Scientist: The target is a cold-shock protein from Enterobacteriaceae: MPGLIGYWKQFPTKDEYIKKHNMSKISCYSCGHEKFSDVGLIQVWDNHRRILCAKCKTTLFREED

The starting binder is a nanobody: QVQLQESGGGLVQPGGSLRLSCAASGSISDILDEGWYRQVPGKERELVATIFSDGVPFFADSARGRFTISRGNAKNTVYLQMNNLKPEDTAVYYCWSLSWSNLGGFTWGQGTQVTVSS

This is the structural model for those sequences.
């Protein structure tokens, strides 16, 4: 059964996201917005980050702190 | 702001079931993730279950296979169905939410006592 890290790994890394969408400047694939926010998985401080579009709130890619 | 209120706790025999509810009010459209923690006196709060903004659930090992988590149709209520309860499940259960308006921290409910004892 996939654990919490398994859920997080379903999102692309930043590099995978850029390649998948053929981006020269990183932006939200859904709405084009260029600012992001990050959240952890289960607590305020968590090195497994999910990166969200600051406008449409879509989860875009993952990062490790 | 989001406010959370738990209900459904109580006394139950081992092997029994309880359903906890967490009602959210305020800026509920800003809610991303929601879930449940529990706390035994003298110990830190521990994760029980999460439901992510995309509806995917996650369970701690102690809850996996016995508990389920779901959202109500209006997305203002989260349910924790607890089956096959054990004395070790005795704790104060807190619902929590992570909202867009406060990505740096959780909003917590007041807690509801669950006691599993013969």

With each chain numbered sequentially, how does it sit?

Colleague: Its CDR2 loop covers the target's helical Gly3, Leu4 and Tyr7. CDR1 forms salt bridges with target Arg50 and Lys57, and CDR3 lies across strand and loop residues. Every structure, gain, loss and tie here is a computational estimate rather than a measurement.

Scientist: Each round alters the parent, the best binder so far. Take p.Phe52Arg + p.Leu98His + p.Trp100Val. Phe52 touches target Leu4, Tyr7 and Arg50; Leu98 meets target Val39; Trp100 covers target Ser37, Leu52, Cys53, Ala54 and Lys57. Is this an improvement?

Colleague: No, it's a large predicted step backward, with no reliable pose. Losing hydrophobic bulk may hurt, as may putting arginine near target Arg50.

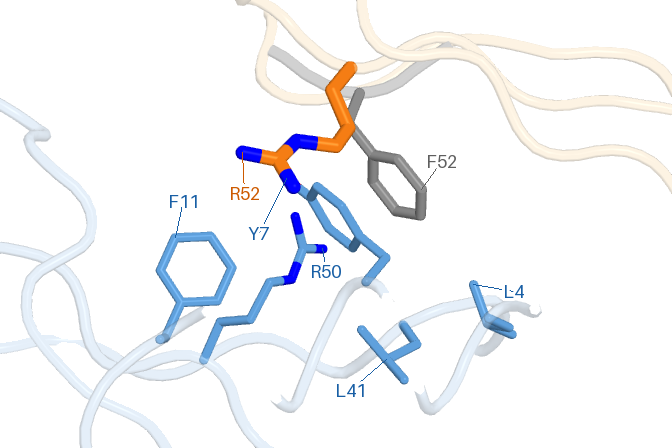
Binder p.Phe52Arg overlaid on the parent's pose near target Leu4, Tyr7 and Arg50, with the old side chain gray, the new orange and the target blue. Each close-up shows one of several predicted models, with close polar atoms joined by dashes; a bond that most other predictions lack is treated as absent in the text.

Scientist: In p.Ser53His + p.Phe58Gln, Ser53 has no steady contact and Phe58 rests on target Gly3 and Leu4. Suppose I claim this binds better. Do you agree?

Colleague: I disagree; it's predicted to bind worse. Its placement is uncertain, so contacts can't say why.

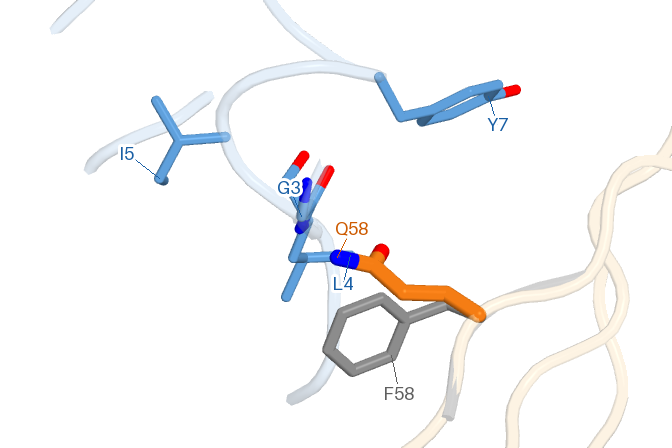
Binder p.Phe58Gln overlaid on the parent's pose near target Gly3 and Leu4.

Scientist: Would p.Phe58Ile + p.Trp100Ala lose grip, changing that helix contact and the broad tryptophan patch?

Colleague: No, its predicted grip stays about the same, and the parent stays. Ile58 keeps the helix contacts, while Ala100 touches only target Lys57. Binder Asp30 loses its salt bridge and Leu32 its packing, so these contacts seem dispensable, unless isoleucine compensates.

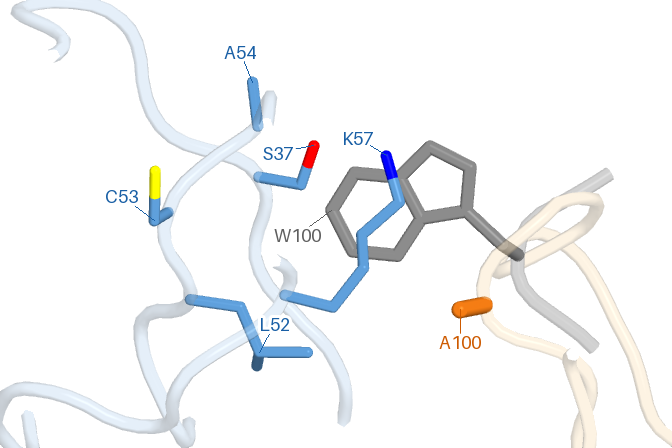
Binder p.Trp100Ala with target Ser37, Leu52, Ala54 and Lys57.

Scientist: Does p.Ser29Lys + p.Val56Ala + p.Phe58Leu give better affinity? Ser29 grazes target Lys57, Val56 meets target Tyr7, and Phe58 covers the helix.

Colleague: No, poorer predicted affinity, without a dependable pose. Trimming two side chains against the helix may contribute.

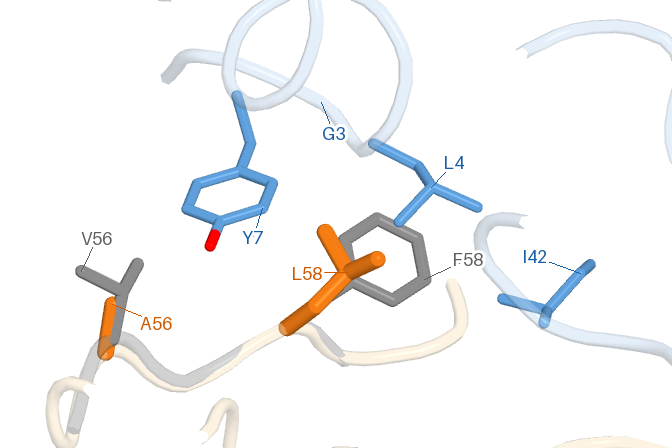
Binder p.Val56Ala + p.Phe58Leu overlaid on the parent's pose near target Gly3, Leu4 and Tyr7.

Scientist: How does p.Gly104Arg + p.Phe106Arg fare? Gly104 brushes target Val44, and Phe106 lies against target Ile42.

Colleague: It fares better in the predictions and becomes the parent. Arg106 hydrogen-bonds to target Gln43 and the Ile42 backbone, while Arg104 only brushes Val44. Binder Ser29 gains a backbone hydrogen bond with target Lys57. The target loop may welcome hydrogen-bond donors, though neither arginine is tested alone.

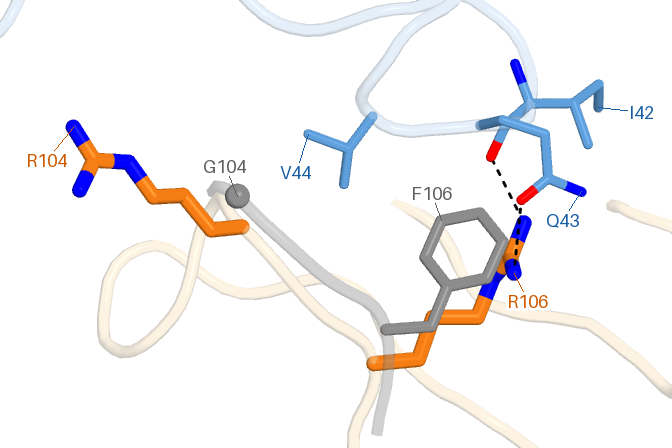
Binder p.Gly104Arg + p.Phe106Arg with target Ile42, Gln43 and Val44.

Scientist: Is p.Phe52Pro + p.Pro57Thr + p.Phe58Leu an improvement? Phe52 now touches target Leu4, Tyr7, Leu41 and Arg50; Pro57 and Phe58 meet target Met1 and Leu4, respectively.

Colleague: No, a predicted step backward. Pro52 keeps only Tyr7 and Thr57 scarcely reaches Met1, although Leu58 adds Tyr7. Proline may distort the backbone at 52.

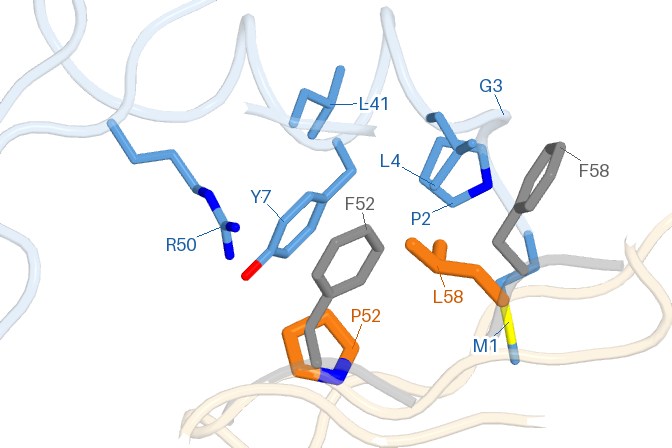
Binder p.Phe52Pro + p.Phe58Leu with target Leu4, Tyr7, Leu41 and Arg50.

Scientist: Leu103 skims target Ser37, Val39 and Val44, and Gly105 skims Val44 too. Would you agree that p.Leu103Phe + p.Gly105Arg binds better?

Colleague: No, it's computed to bind worse. Phe103 settles against Ser37 and Arg105 stays peripheral, which doesn't explain the loss.

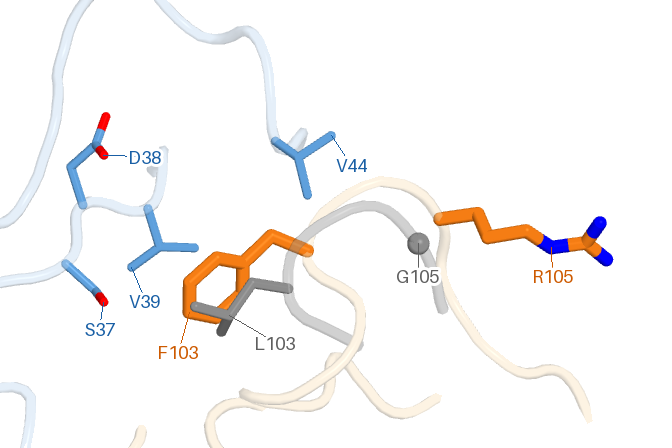
Binder p.Leu103Phe + p.Gly105Arg with target Ser37, Val39 and Val44.

Scientist: Would p.Ser53His + p.Val56His lose grip? Ser53 still lacks a partner, and Val56 leans on target Tyr7.

Colleague: No, its modelled grip tightens, and both substitutions carry forward. His53 hydrogen-bonds to the target's Lys57 backbone, while His56 keeps Tyr7. The added bond plausibly helps, though His53 also appeared in a losing pair.

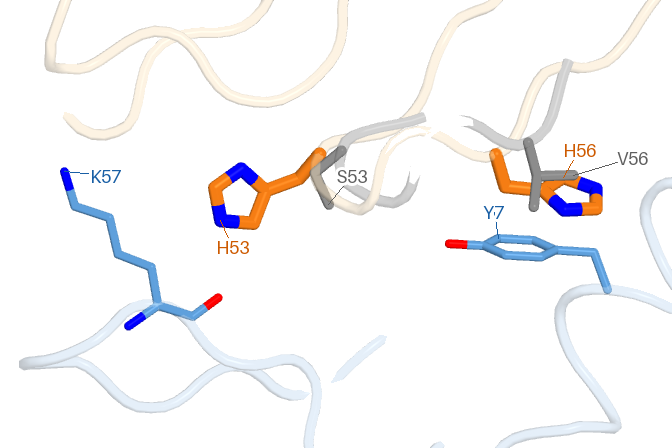
Binder p.Ser53His + p.Val56His with target Tyr7 and Lys57.

Scientist: Does p.Phe58Trp + p.Leu103Tyr + p.Gly105Val improve affinity? Phe58 covers target Gly3 and Leu4; Leu103 grazes target Ser37, Asp38 and Val44; Gly105 grazes that valine too.

Colleague: No, predicted affinity is poorer. Trp58 adds target Met1 and a hydrogen bond to the Pro2 backbone. Tyr103 bonds to target Asp38 and touches Val39, while Val105 has no steady contact. Binder Leu32 replaces Leu98 against Val39, so the bigger rings may shift the fit despite adding contacts.

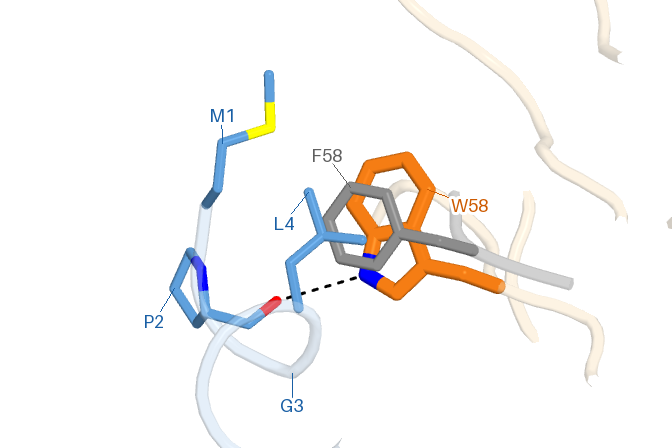
Binder p.Phe58Trp with target Met1, Pro2, Gly3 and Leu4.

Scientist: How does p.Phe52Leu + p.Phe58Gln fare? Both rings touch the helix, and Phe52 also reaches target Leu41 and Arg50.

Colleague: It's predicted to fare worse. Both replacements keep their helix contacts, but position 52 loses Leu41 and Arg50, and binder Leu32 again replaces Leu98 on target Val39. The contacts don't establish a cause.

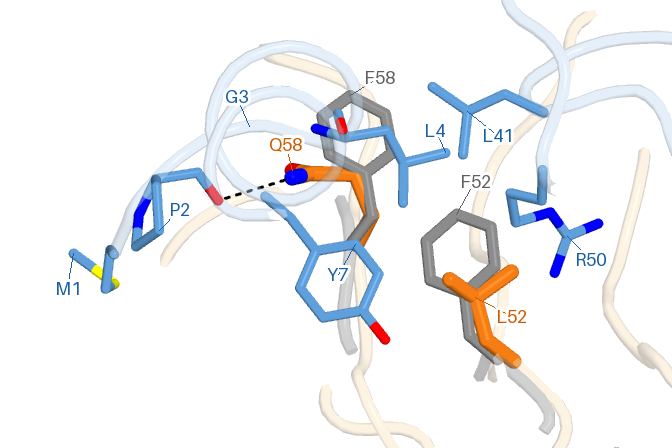
Binder p.Phe52Leu + p.Phe58Gln with target Gly3, Leu4, Tyr7 and Arg50.

Scientist: Is p.Ile28Thr + p.Phe52Leu an improvement? It changes the same ring, plus an isoleucine without steady target contact.

Colleague: No, a computed step backward. Thr28 stays unengaged, binder Leu52 holds only target Tyr7, and Leu98 leaves target Val39. Thinner helix coverage may be responsible.

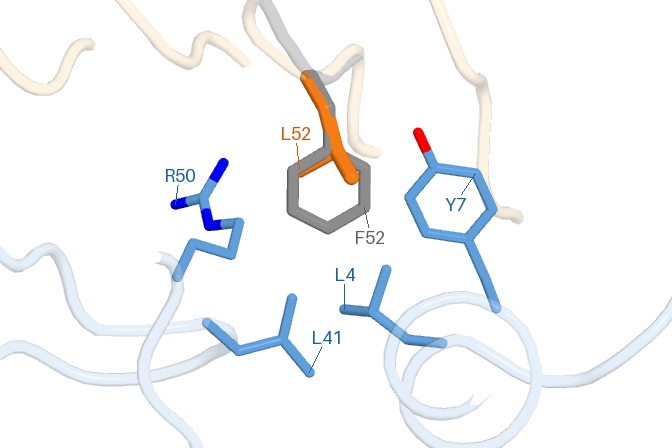
Binder p.Phe52Leu with target Leu4, Tyr7, Leu41 and Arg50.

Scientist: Asp33 forms a salt bridge with target Arg50, which Phe52 also touches. Say p.Asp33Lys + p.Phe52Val binds better: agree or disagree?

Colleague: Disagree; it's predicted to bind far worse, and no trustworthy pose emerges. Lysine probably repels the arginine that aspartate attracted, although valine may share the blame.

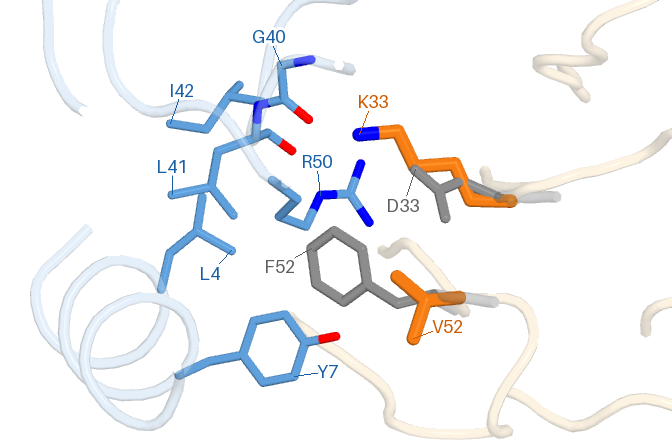
Binder p.Asp33Lys + p.Phe52Val overlaid on the parent's pose near target Leu4, Tyr7 and Arg50.

Scientist: Would p.Phe52Leu + p.Pro57Ser + p.Phe58Gln lose grip? The rings cover the helix, while Pro57 currently has no steady contact.

Colleague: No, its predicted grip tightens, making it the parent. Binder Leu52 and Gln58 keep the helix contacts. Binder Leu47, Thr50 and Arg104 gain target Met1, Leu4 and Trp45, respectively, while Leu98 loses target Val39. The same pair lost without Ser57, so serine makes the difference here. Having no steady contact itself, it may let the loop resettle.

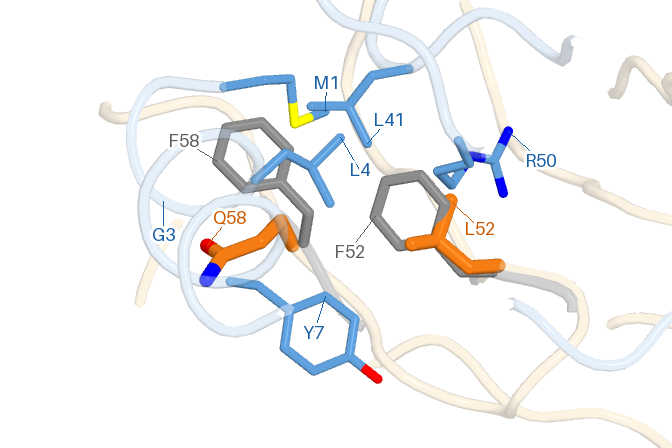
Binder p.Phe52Leu + p.Phe58Gln with target Met1, Gly3, Leu4 and Tyr7.

Scientist: Does p.Leu52Ile + p.Phe59Ser give better affinity? Binder Leu52 touches target Leu4 and Tyr7, and Phe59 grazes target Met1.

Colleague: No, much poorer predicted affinity. Ile52 adds target Arg50, but Ser59 is unengaged, and binder Leu47 and Gln58 lose target Met1 and Gly3, respectively. Either substitution might disturb CDR2's shape.

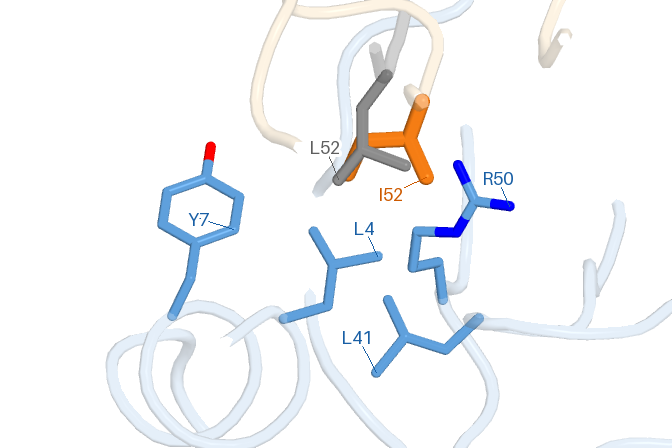
Binder p.Leu52Ile with target Leu4, Tyr7 and Arg50.

Scientist: How does p.His56Ile + p.Arg104Met fare? His56 rests on target Tyr7, and Arg104 on target Trp45.

Colleague: Far worse, by prediction. Both replacements keep those partners, but binder Asp54 stops packing against Tyr7. These aromatic partners may prefer a ring or a positive charge to plain hydrophobic bulk.

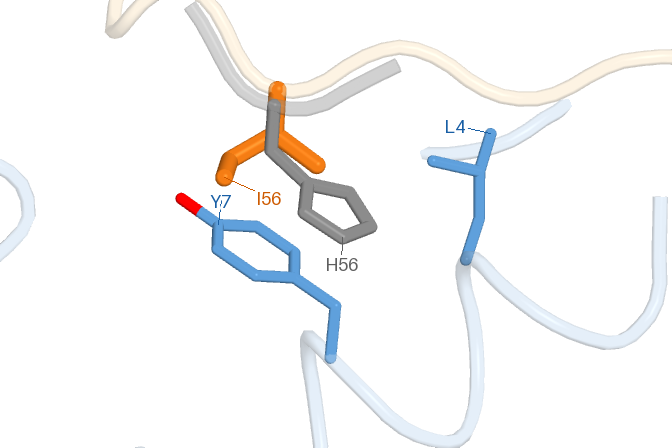
Binder p.His56Ile with target Leu4 and Tyr7.

Scientist: Is p.Asp33Leu + p.Phe59Leu an improvement? Asp33 pairs with target Arg50, and Phe59 skims target Met1.

Colleague: No, a large predicted step backward, with no settled pose. Leucine cannot form the salt bridge, a likely cause, though position 59 changes too.

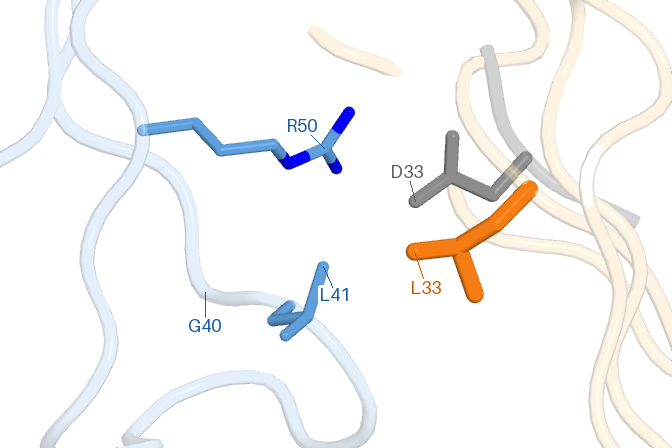
Binder p.Asp33Leu overlaid on the parent's pose near target Gly40, Leu41 and Arg50.

Scientist: Ser99 has no steady partner, and Gly105 brushes target Val44. Would you agree that p.Ser99Leu + p.Gly105Tyr binds better?

Colleague: I agree, it's predicted to bind better and becomes the parent. Leu99 remains unengaged and Tyr105 only brushes Val44, so the contacts leave the gain unexplained.

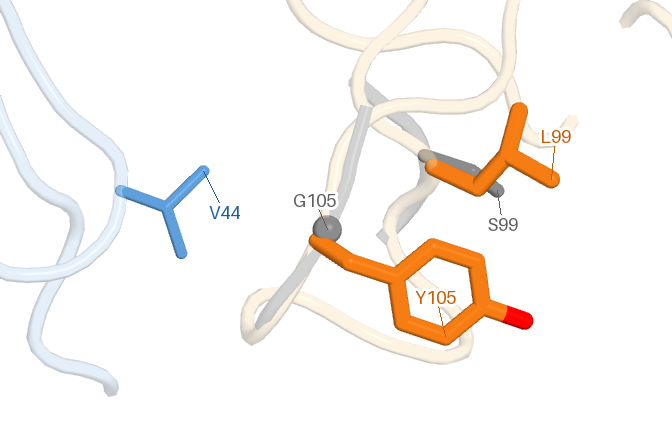
Binder p.Ser99Leu + p.Gly105Tyr with target Val44.

Scientist: Would p.Leu52Met + p.Phe59His lose grip? Binder Leu52 still meets target Leu4 and Tyr7, with Phe59 just reaching target Met1.

Colleague: Yes, its modelled grip loosens greatly, although both replacements keep those contacts. Every variant replacing Phe59 falls sharply, hinting at a structural role, but none changes it alone.

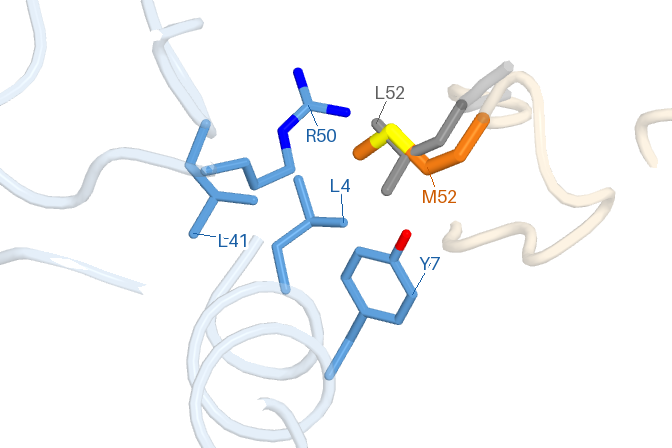
Binder p.Leu52Met with target Leu4 and Tyr7.

Scientist: Which design comes out best?

Colleague: The parent carrying p.Phe52Leu + p.Ser53His + p.Val56His + p.Pro57Ser + p.Phe58Gln + p.Ser99Leu + p.Gly104Arg + p.Gly105Tyr + p.Phe106Arg. It has a confidently modelled interface and is predicted to bind far better than the start.

Its sequence is: QVQLQESGGGLVQPGGSLRLSCAASGSISDILDEGWYRQVPGKERELVATILHDGHSQFADSARGRFTISRGNAKNTVYLQMNNLKPEDTAVYYCWSLLWSNLRYRTWGQGTQVTVSS

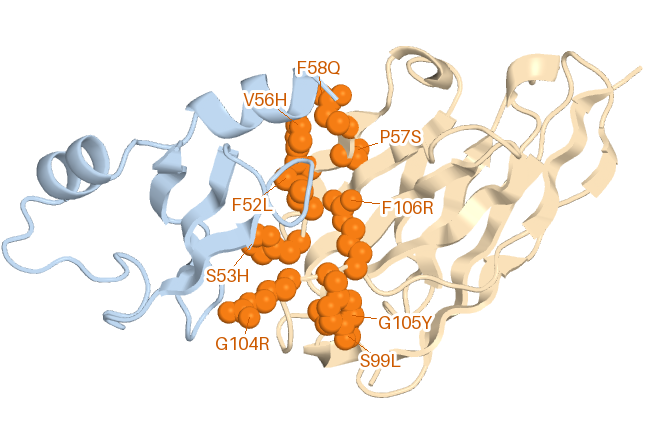
The final complex, with the target pale blue, the binder pale orange and side chains differing from the start as orange spheres.

Scientist: So what does this target want?

Colleague: The predictions favor covering its helix with binder Leu52, Asp54, His56 and Gln58, supported by Leu47 and Thr50, with serine at 57 accompanying the leucine and glutamine. They favor an acid at 33 facing target Arg50, and hydrogen-bonding side chains at 53 and 106 reaching the target backbone at Lys57 and Ile42. Binder Arg104 lies against target Trp45, while hydrophobic Leu32, Trp100 and Leu103 cover the target's strands, though the tryptophan appears replaceable.

Judging from combined substitutions, they disfavor removing binder Asp33 or Phe59, putting aromatic rings at 103, and making both 56 and 104 plainly hydrophobic.